A nanobody at the surface of an ABM domain-containing protein

The starting design was a nanobody modelled against a mostly helical patch of its target, an ABM domain-containing protein, with its CDR3 loop reaching toward the neighbouring strands.

Target sequence: MSRVTFVSRMTVKEGREADFVRLCKQLTEKVHASEPDTLYYEFFRLREPRRYAVIESFASQEAEEAHMNSAALAELGPGIIDCLDGEYVREYLDPFEAP

Starting nanobody: EVQLVESGGGLVQAGGSLGLSCSASGLTLGSNATGWYRQAPGKQREFVARITTKGGTDYADTVKGRFTISRDNAKNTVYLQMNSLKPEDTAVYYCSSLVRRFRFYWGQGTLVTVSS

Computed backbone of the complex, before any changes:
């Protein structure tokens, strides 16, 4: 089964960074607690103002789909997206030896 | 193009019941996690209920035991049955489907008003 890894980059609206960080921390805690096949899940501040990234790695496409179906994402995802100025920009990271 | 359309909103007395529907075009609701959210005037939108692709359901604590989410795949429609309604359930109710991590599709909302 092929591992799925990507980075998503985003810009947060002026005045919404405190909400964004709070919600991202809550989501990260729930993912770590409930998703054993999610291998990596962390949000980061980028060095530019209001710029953030999340790095996500899943053991399989099935693990990614389970995350997409999670109660945590349904509860917290819309609030996080409401903080964004524009949409996520996602980039998939494939190993040098693609399956 | 993707459209989600909520219907069934209206005025109901406290203690009453109301059923909401969410119909989709351009998107198969059974292939995506789908849920109901609500927003009261001056408040942030909040989670109400979700149904997974495999039929699993979850509810916000404030509605557990009173609300039921269900899906009819043949009609590409998701429902929210709301029983024992309270004035604090008054809100615009939105249907949403999550496609990939950064894309939630939303309907226009349907207003539910619960009078005392």
């Amino acid at each position: 089964m092929s591992r799925v890894t990507f980075v998503s980059r985003m810009t947060v609206k002026e005045g919404r960074e405190a909400d964004f960080v709070r919600l991202c921390k809550q989501l990260t805690e729930k993912v770590h607690a409930s998703e054993p096949d999610t291998l990596y899940y962390e949000f980061f501040r980028l060095r530019e103002p209001r710029r953030y990234a999340v790095i996500e790695s899943f053991a399989s496409q099935e693990a990614e789909e389970a995350h997409m179906n999670s109660a945590a994402l349904a509860e917290l995802g819309p609030g996080i997206i409401d903080c964004l100025d524009g949409e996520y920009v996602r980039e998939y990271l494939d190993p040098f030896e693609a399956p | 193009e993707v459209q989600l359309v909520e219907s069934g909103g209206g005025l109901v007395q406290a203690g009453g019941s109301l059923g909401l529907s969410c119909s989709a075009s351009g998107l198969t609701l059974g292939s995506n996690a789908t849920g109901w959210y609500r927003q009261a005037p001056g408040k942030q939108r909040e989670f109400v209920a979700r149904i997974t692709t495999k039929g699993g359901t979850d509810y916000a604590d404030t509605v557990k035991g009173r609300f039921t989410i269900s899906r009819d795949n043949a009609k590409n429609t998701v429902y929210l049955q709301m029983n024992s309604l309270k004035p604090e359930d008054t809100a615009v109710y939105y249907c949403s489907s999550l496609v990939r991590r950064f894309r939630f599709y939303w309907g226009q909302g349907t207003l539910v008003t619960v009078s005392s």

Residues are numbered sequentially along each chain, without an antibody scheme. The binder's A33, R50, T52 and T53 gathered around target N69. Framework residues Y37, F47 and W106 covered target A74, E75 and P78, while R45 formed a salt bridge with target D82. In CDR3, L98, F102 and F104 lay against a largely nonpolar surface that included target M68, L73, I81 and Y88.

All structures and outcomes here came from computational prediction, and none was confirmed by experiment. Each mutant was built on and compared with the baseline, the best design up to that point.

The first mutant combined T53R and R101V. T53 had hydrogen-bonded to target N69 through both backbone and side chain, whereas R101 only grazed target M68, Y88 and R90. The pair came out behind in the prediction. R53 exchanged the N69 bonds for a salt bridge to target E65, and V101 rested on target R90 with a backbone hydrogen bond to Y88. Losing the N69 bonds may have outweighed these gains, although the two changes could not be separated.

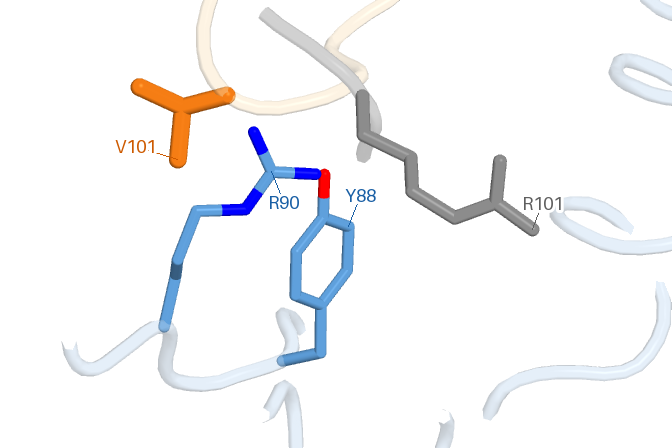
R101V near target Y88 and R90, with the old binder laid onto the new pose, the old side chain gray, the new one orange and target residues blue. In every panel, a dashed line is a polar contact in that particular model; the description keeps to bonds found in a majority of the models.

R101E reversed the charge of that same loosely engaged arginine. It was predicted to be helpful and entered the baseline. The glutamate settled against target R90, where an acid was probably a better neighbour than another positive charge.

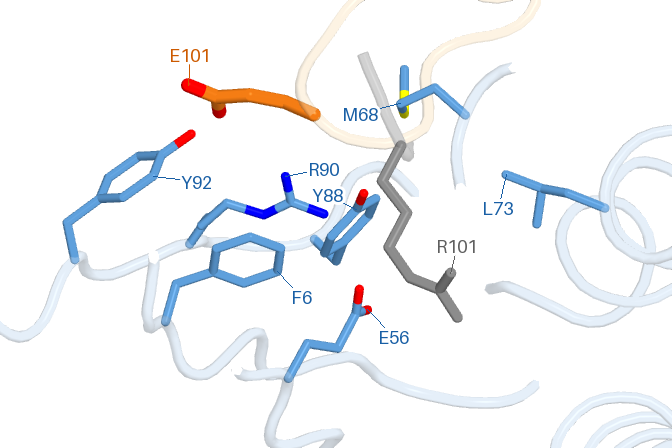
R101E among target residues including E56, Y88 and R90.

Next came A33V, L98V, R100K and E101D together. A33 had touched target N69, L98 had covered target M68 and L73, R100 had formed a salt bridge with target E64, and E101 had leaned on target R90. The mutant fell far behind in the prediction. It could not be placed reliably on the target, so no contacts explained why these conservative changes cost so much.

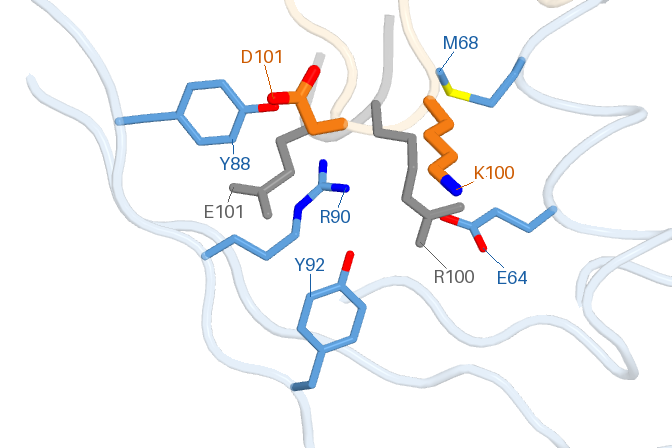
R100K and E101D laid onto the earlier pose, near target E64, Y88 and R90.

F102E put an acid in place of a ring that lay against target L73, G77, I80, I81 and Y88. Predicted binding was much weaker, and the pose was uncertain. With the loop arranged as in this baseline, that nonpolar patch was probably a poor place for a charge.

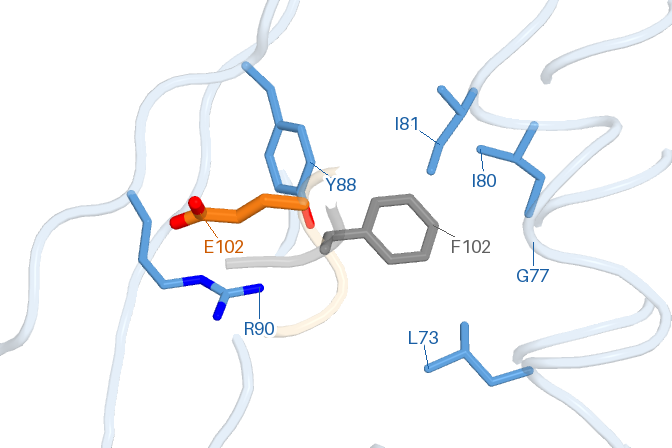
F102E with target L73, I80, I81 and Y88.

E101S and F102V shortened both the glutamate beside target R90 and the side chain on the nonpolar patch. Together they were predicted to be very harmful, and no dependable pose emerged. The lost charge, the reduced hydrophobic surface or both could have been responsible.

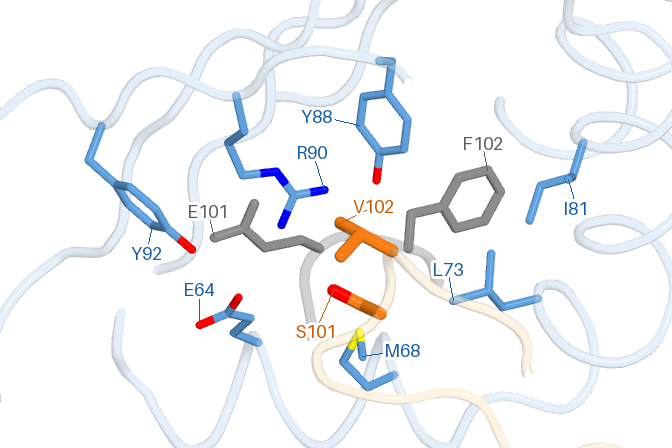
F102V and E101S laid onto the earlier pose, near target L73, I81, Y88 and R90.

V99P altered a CDR3 residue that merely brushed target M68. It came out far behind in the prediction, without a trustworthy pose. Since so little contact was at stake, a likelier cause was the loop's shape: proline restricts the backbone and removes its amide hydrogen.

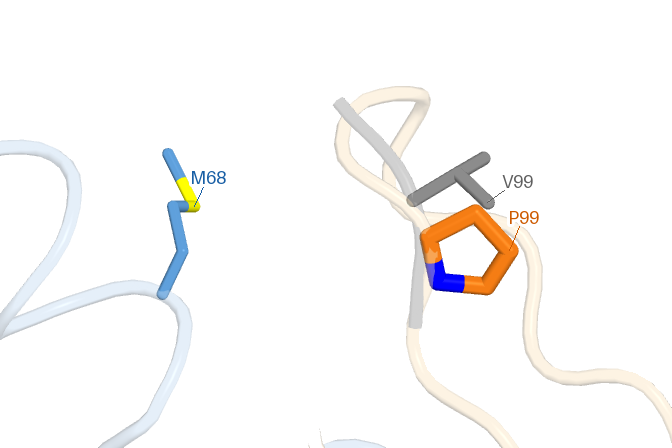
V99P beside target M68.

T52G and R100D replaced a threonine touching target N69 and the arginine paired with target E64. This mutant was predicted to bind more weakly. D100 found a hydrogen bond to target Y88 and a salt bridge to R90, but G52 made no lasting contact. The binder's E101 also stopped packing against target R90 and hydrogen-bonded to Y41, close to the negative E56. The new polar contacts apparently did not repay the losses.

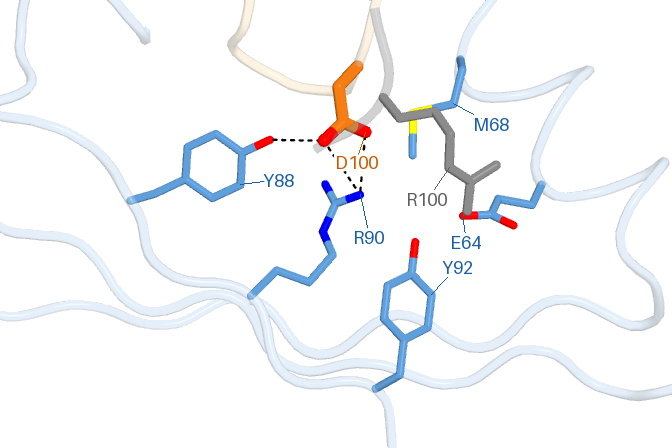
R100D with target E64, Y88 and R90.

A33V alone enlarged the small CDR1 side chain next to target N69, and was predicted to be harmful. Valine still touched N69, but binder Y37 and R50 lost their packing against target A74 and S70, respectively. The branched side chain may have nudged the binder out of position.

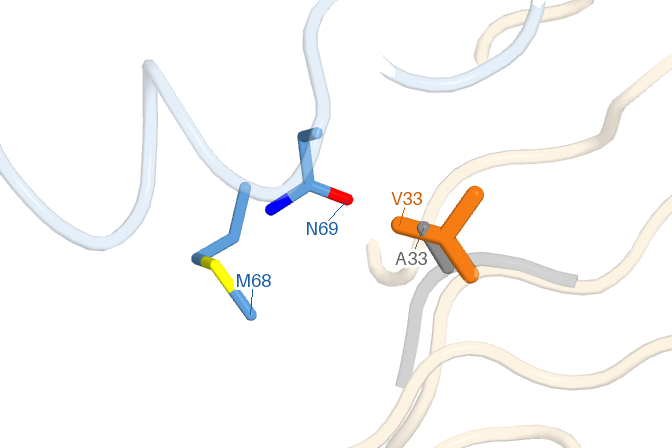
A33V beside target M68 and N69.

T53R, now by itself, replaced the threonine hydrogen-bonded to target N69. The prediction put it far behind. Arginine kept the backbone bond and reached target E65, but the side-chain bond to N69 was gone. A short, well-placed hydroxyl seemed to be worth more here than a flexible salt bridge.

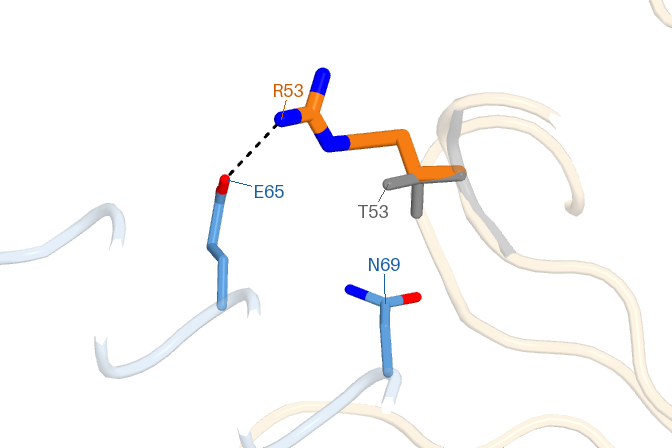
T53R with target E65 and N69.

G30S and F102M changed a CDR1 glycine with no stable contact and the ring on the nonpolar patch. The mutant was predicted to bind more tightly, and both changes were kept. S30 stayed clear of the target, while M102 retained contact with target L73, I81 and Y88 and added a backbone hydrogen bond to Y88. Flexible methionine may have let the loop settle, though an indirect contribution from S30 remained possible.

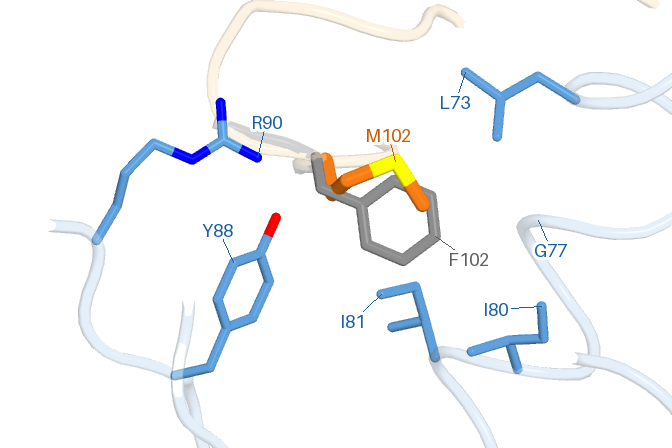
F102M with target L73, I81 and Y88.

T28I, S30G, N32Y and K54R all changed residues that lacked a consistent contact with the target. The combination was predicted to be strongly harmful. The replacements made no lasting contact either. Elsewhere, binder T53 and E101 lost packing against target N69 and R90, respectively, while other contacts formed. These shifts did not clearly explain so large an effect.

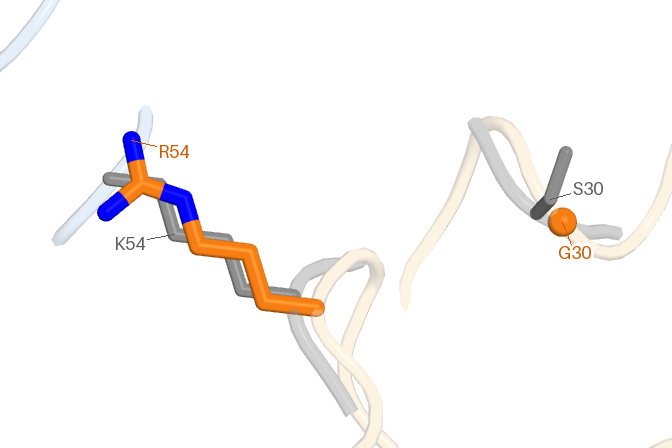
K54R and S30G, with no target residue close enough to be drawn.

R50W replaced a CDR2 arginine that hydrogen-bonded to the backbone of target N69 and lay over A71 and A74. It came out ahead in the prediction and joined the baseline. Tryptophan preserved the hydrogen bond and the A74 contact. Its indole can donate a hydrogen bond without carrying a charge, which plausibly suited this alanine-rich surface.

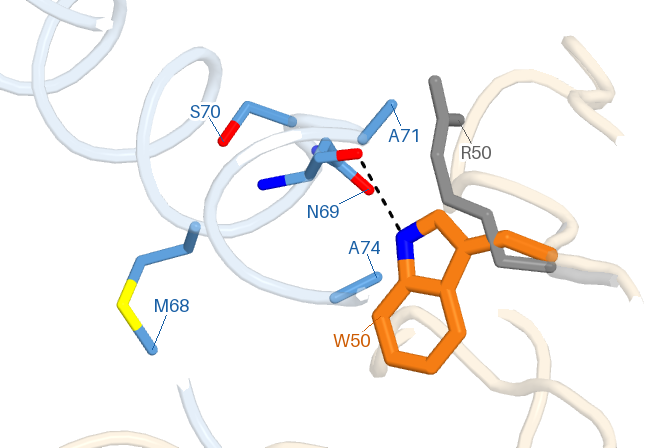
R50W with target N69, A71 and A74.

Another mutant combined D58Y, L98P, R100S and M102E. D58 had touched target A71 near the like-charged E75, and L98 had covered target M68 and L73. In this baseline R100 only skimmed target M68, and M102 rested on target L73 and Y88. Predicted binding tightened, and all four changes were carried forward.

Y58 kept the A71 contact without the charge repulsion, P98 still touched M68, and S100 remained peripheral. E102 lay against target Y88 and formed a salt bridge with R90, while binder E101 gained a hydrogen bond to target Y41 despite approaching E56. Glutamate at 102 had fared badly earlier, so the altered loop may have helped direct it toward R90. No single change could be credited.

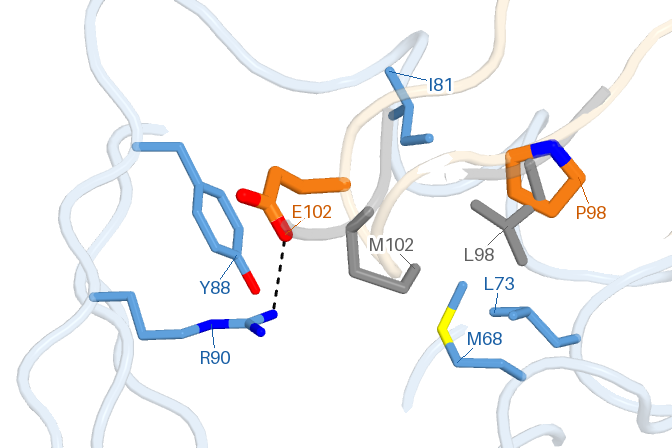
M102E and L98P with target M68, L73, Y88 and R90.

A33P revisited the alanine beside target N69. It was predicted to be harmless but offered no clear gain, so the baseline kept alanine. Proline maintained the N69 contact, and binder E101 lost its salt bridge to target R90 at no evident net cost.

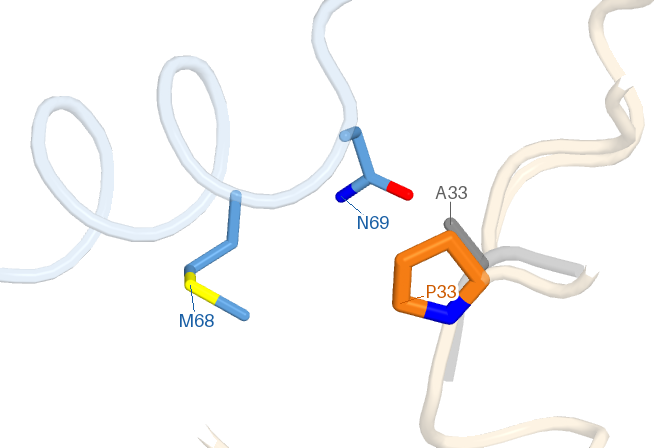
A33P beside target M68 and N69.

A33P was then joined by T53R, Y58H and S100Y. A33 and T53 had engaged target N69, Y58 had touched target A71, and S100 had grazed target M68. This mutant was predicted to bind far more weakly. P33 and H58 kept their positions' contacts, Y100 found no stable partner, and several CDR3 contacts rearranged. R53 again traded the side-chain bond to N69 for target E65, making it the leading suspect given its effect alone.

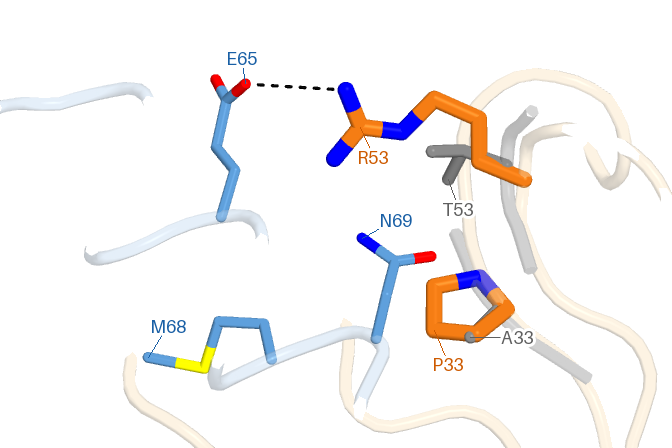
T53R and A33P with target E65, M68 and N69.

P98F put an aromatic ring in place of the proline resting on target M68. It came out far behind in the prediction. F98 reached both M68 and L73, and binder R103 gained a salt bridge to target E87, but W50 lost its packing against target N69 and E101 its bond to target Y41. The bulky ring may have forced a less favorable loop arrangement than leucine or proline allowed.

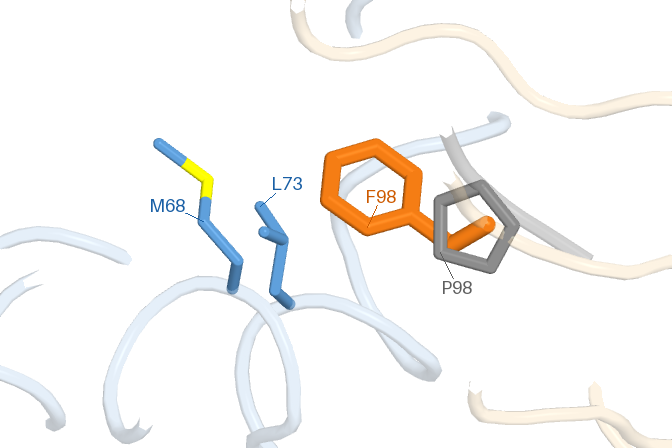
P98F with target M68 and L73.

The best design overall carried G30S, R50W, D58Y, L98P, R100S, R101E and F102E. It had a confidently modelled interface and was predicted to bind much more tightly than the starting nanobody.

Final nanobody: EVQLVESGGGLVQAGGSLGLSCSASGLTLSSNATGWYRQAPGKQREFVAWITTKGGTYYADTVKGRFTISRDNAKNTVYLQMNSLKPEDTAVYYCSSPVSEERFYWGQGTLVTVSS

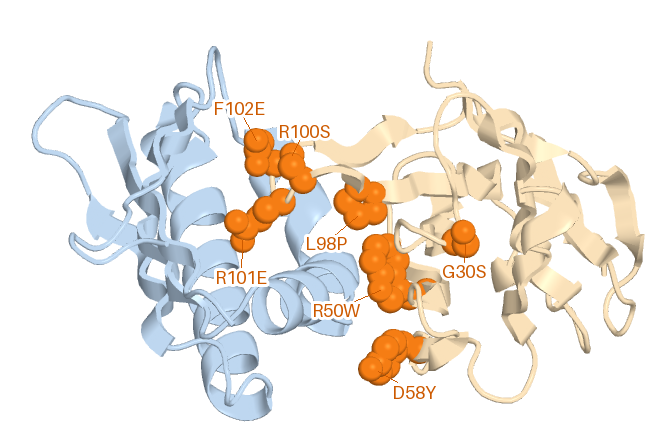
The final complex, with the target pale blue, the binder pale orange and side chains that differ from the start as orange spheres.

Against this target, the predictions favored a close fit around target N69, with threonines at binder positions 52 and 53, tryptophan at 50, and alanine or proline at 33. Binder aromatics Y37, F47, Y58, F104 and W106 covered the helical surface from target A71 to I81, and R45 paired with target D82, though none of these was varied alone. Near target R90, the predictions preferred glutamate to arginine at binder position 101. Position 102 worked as a large hydrophobic residue, or as a second glutamate in the design that also had Y58, P98 and S100. They disfavored arginine at 53, valine at 33, proline at 99, phenylalanine at 98 and an acid at 102 introduced alone, and they gave no assurance that an added contact would help or that a residue outside the interface was free to change.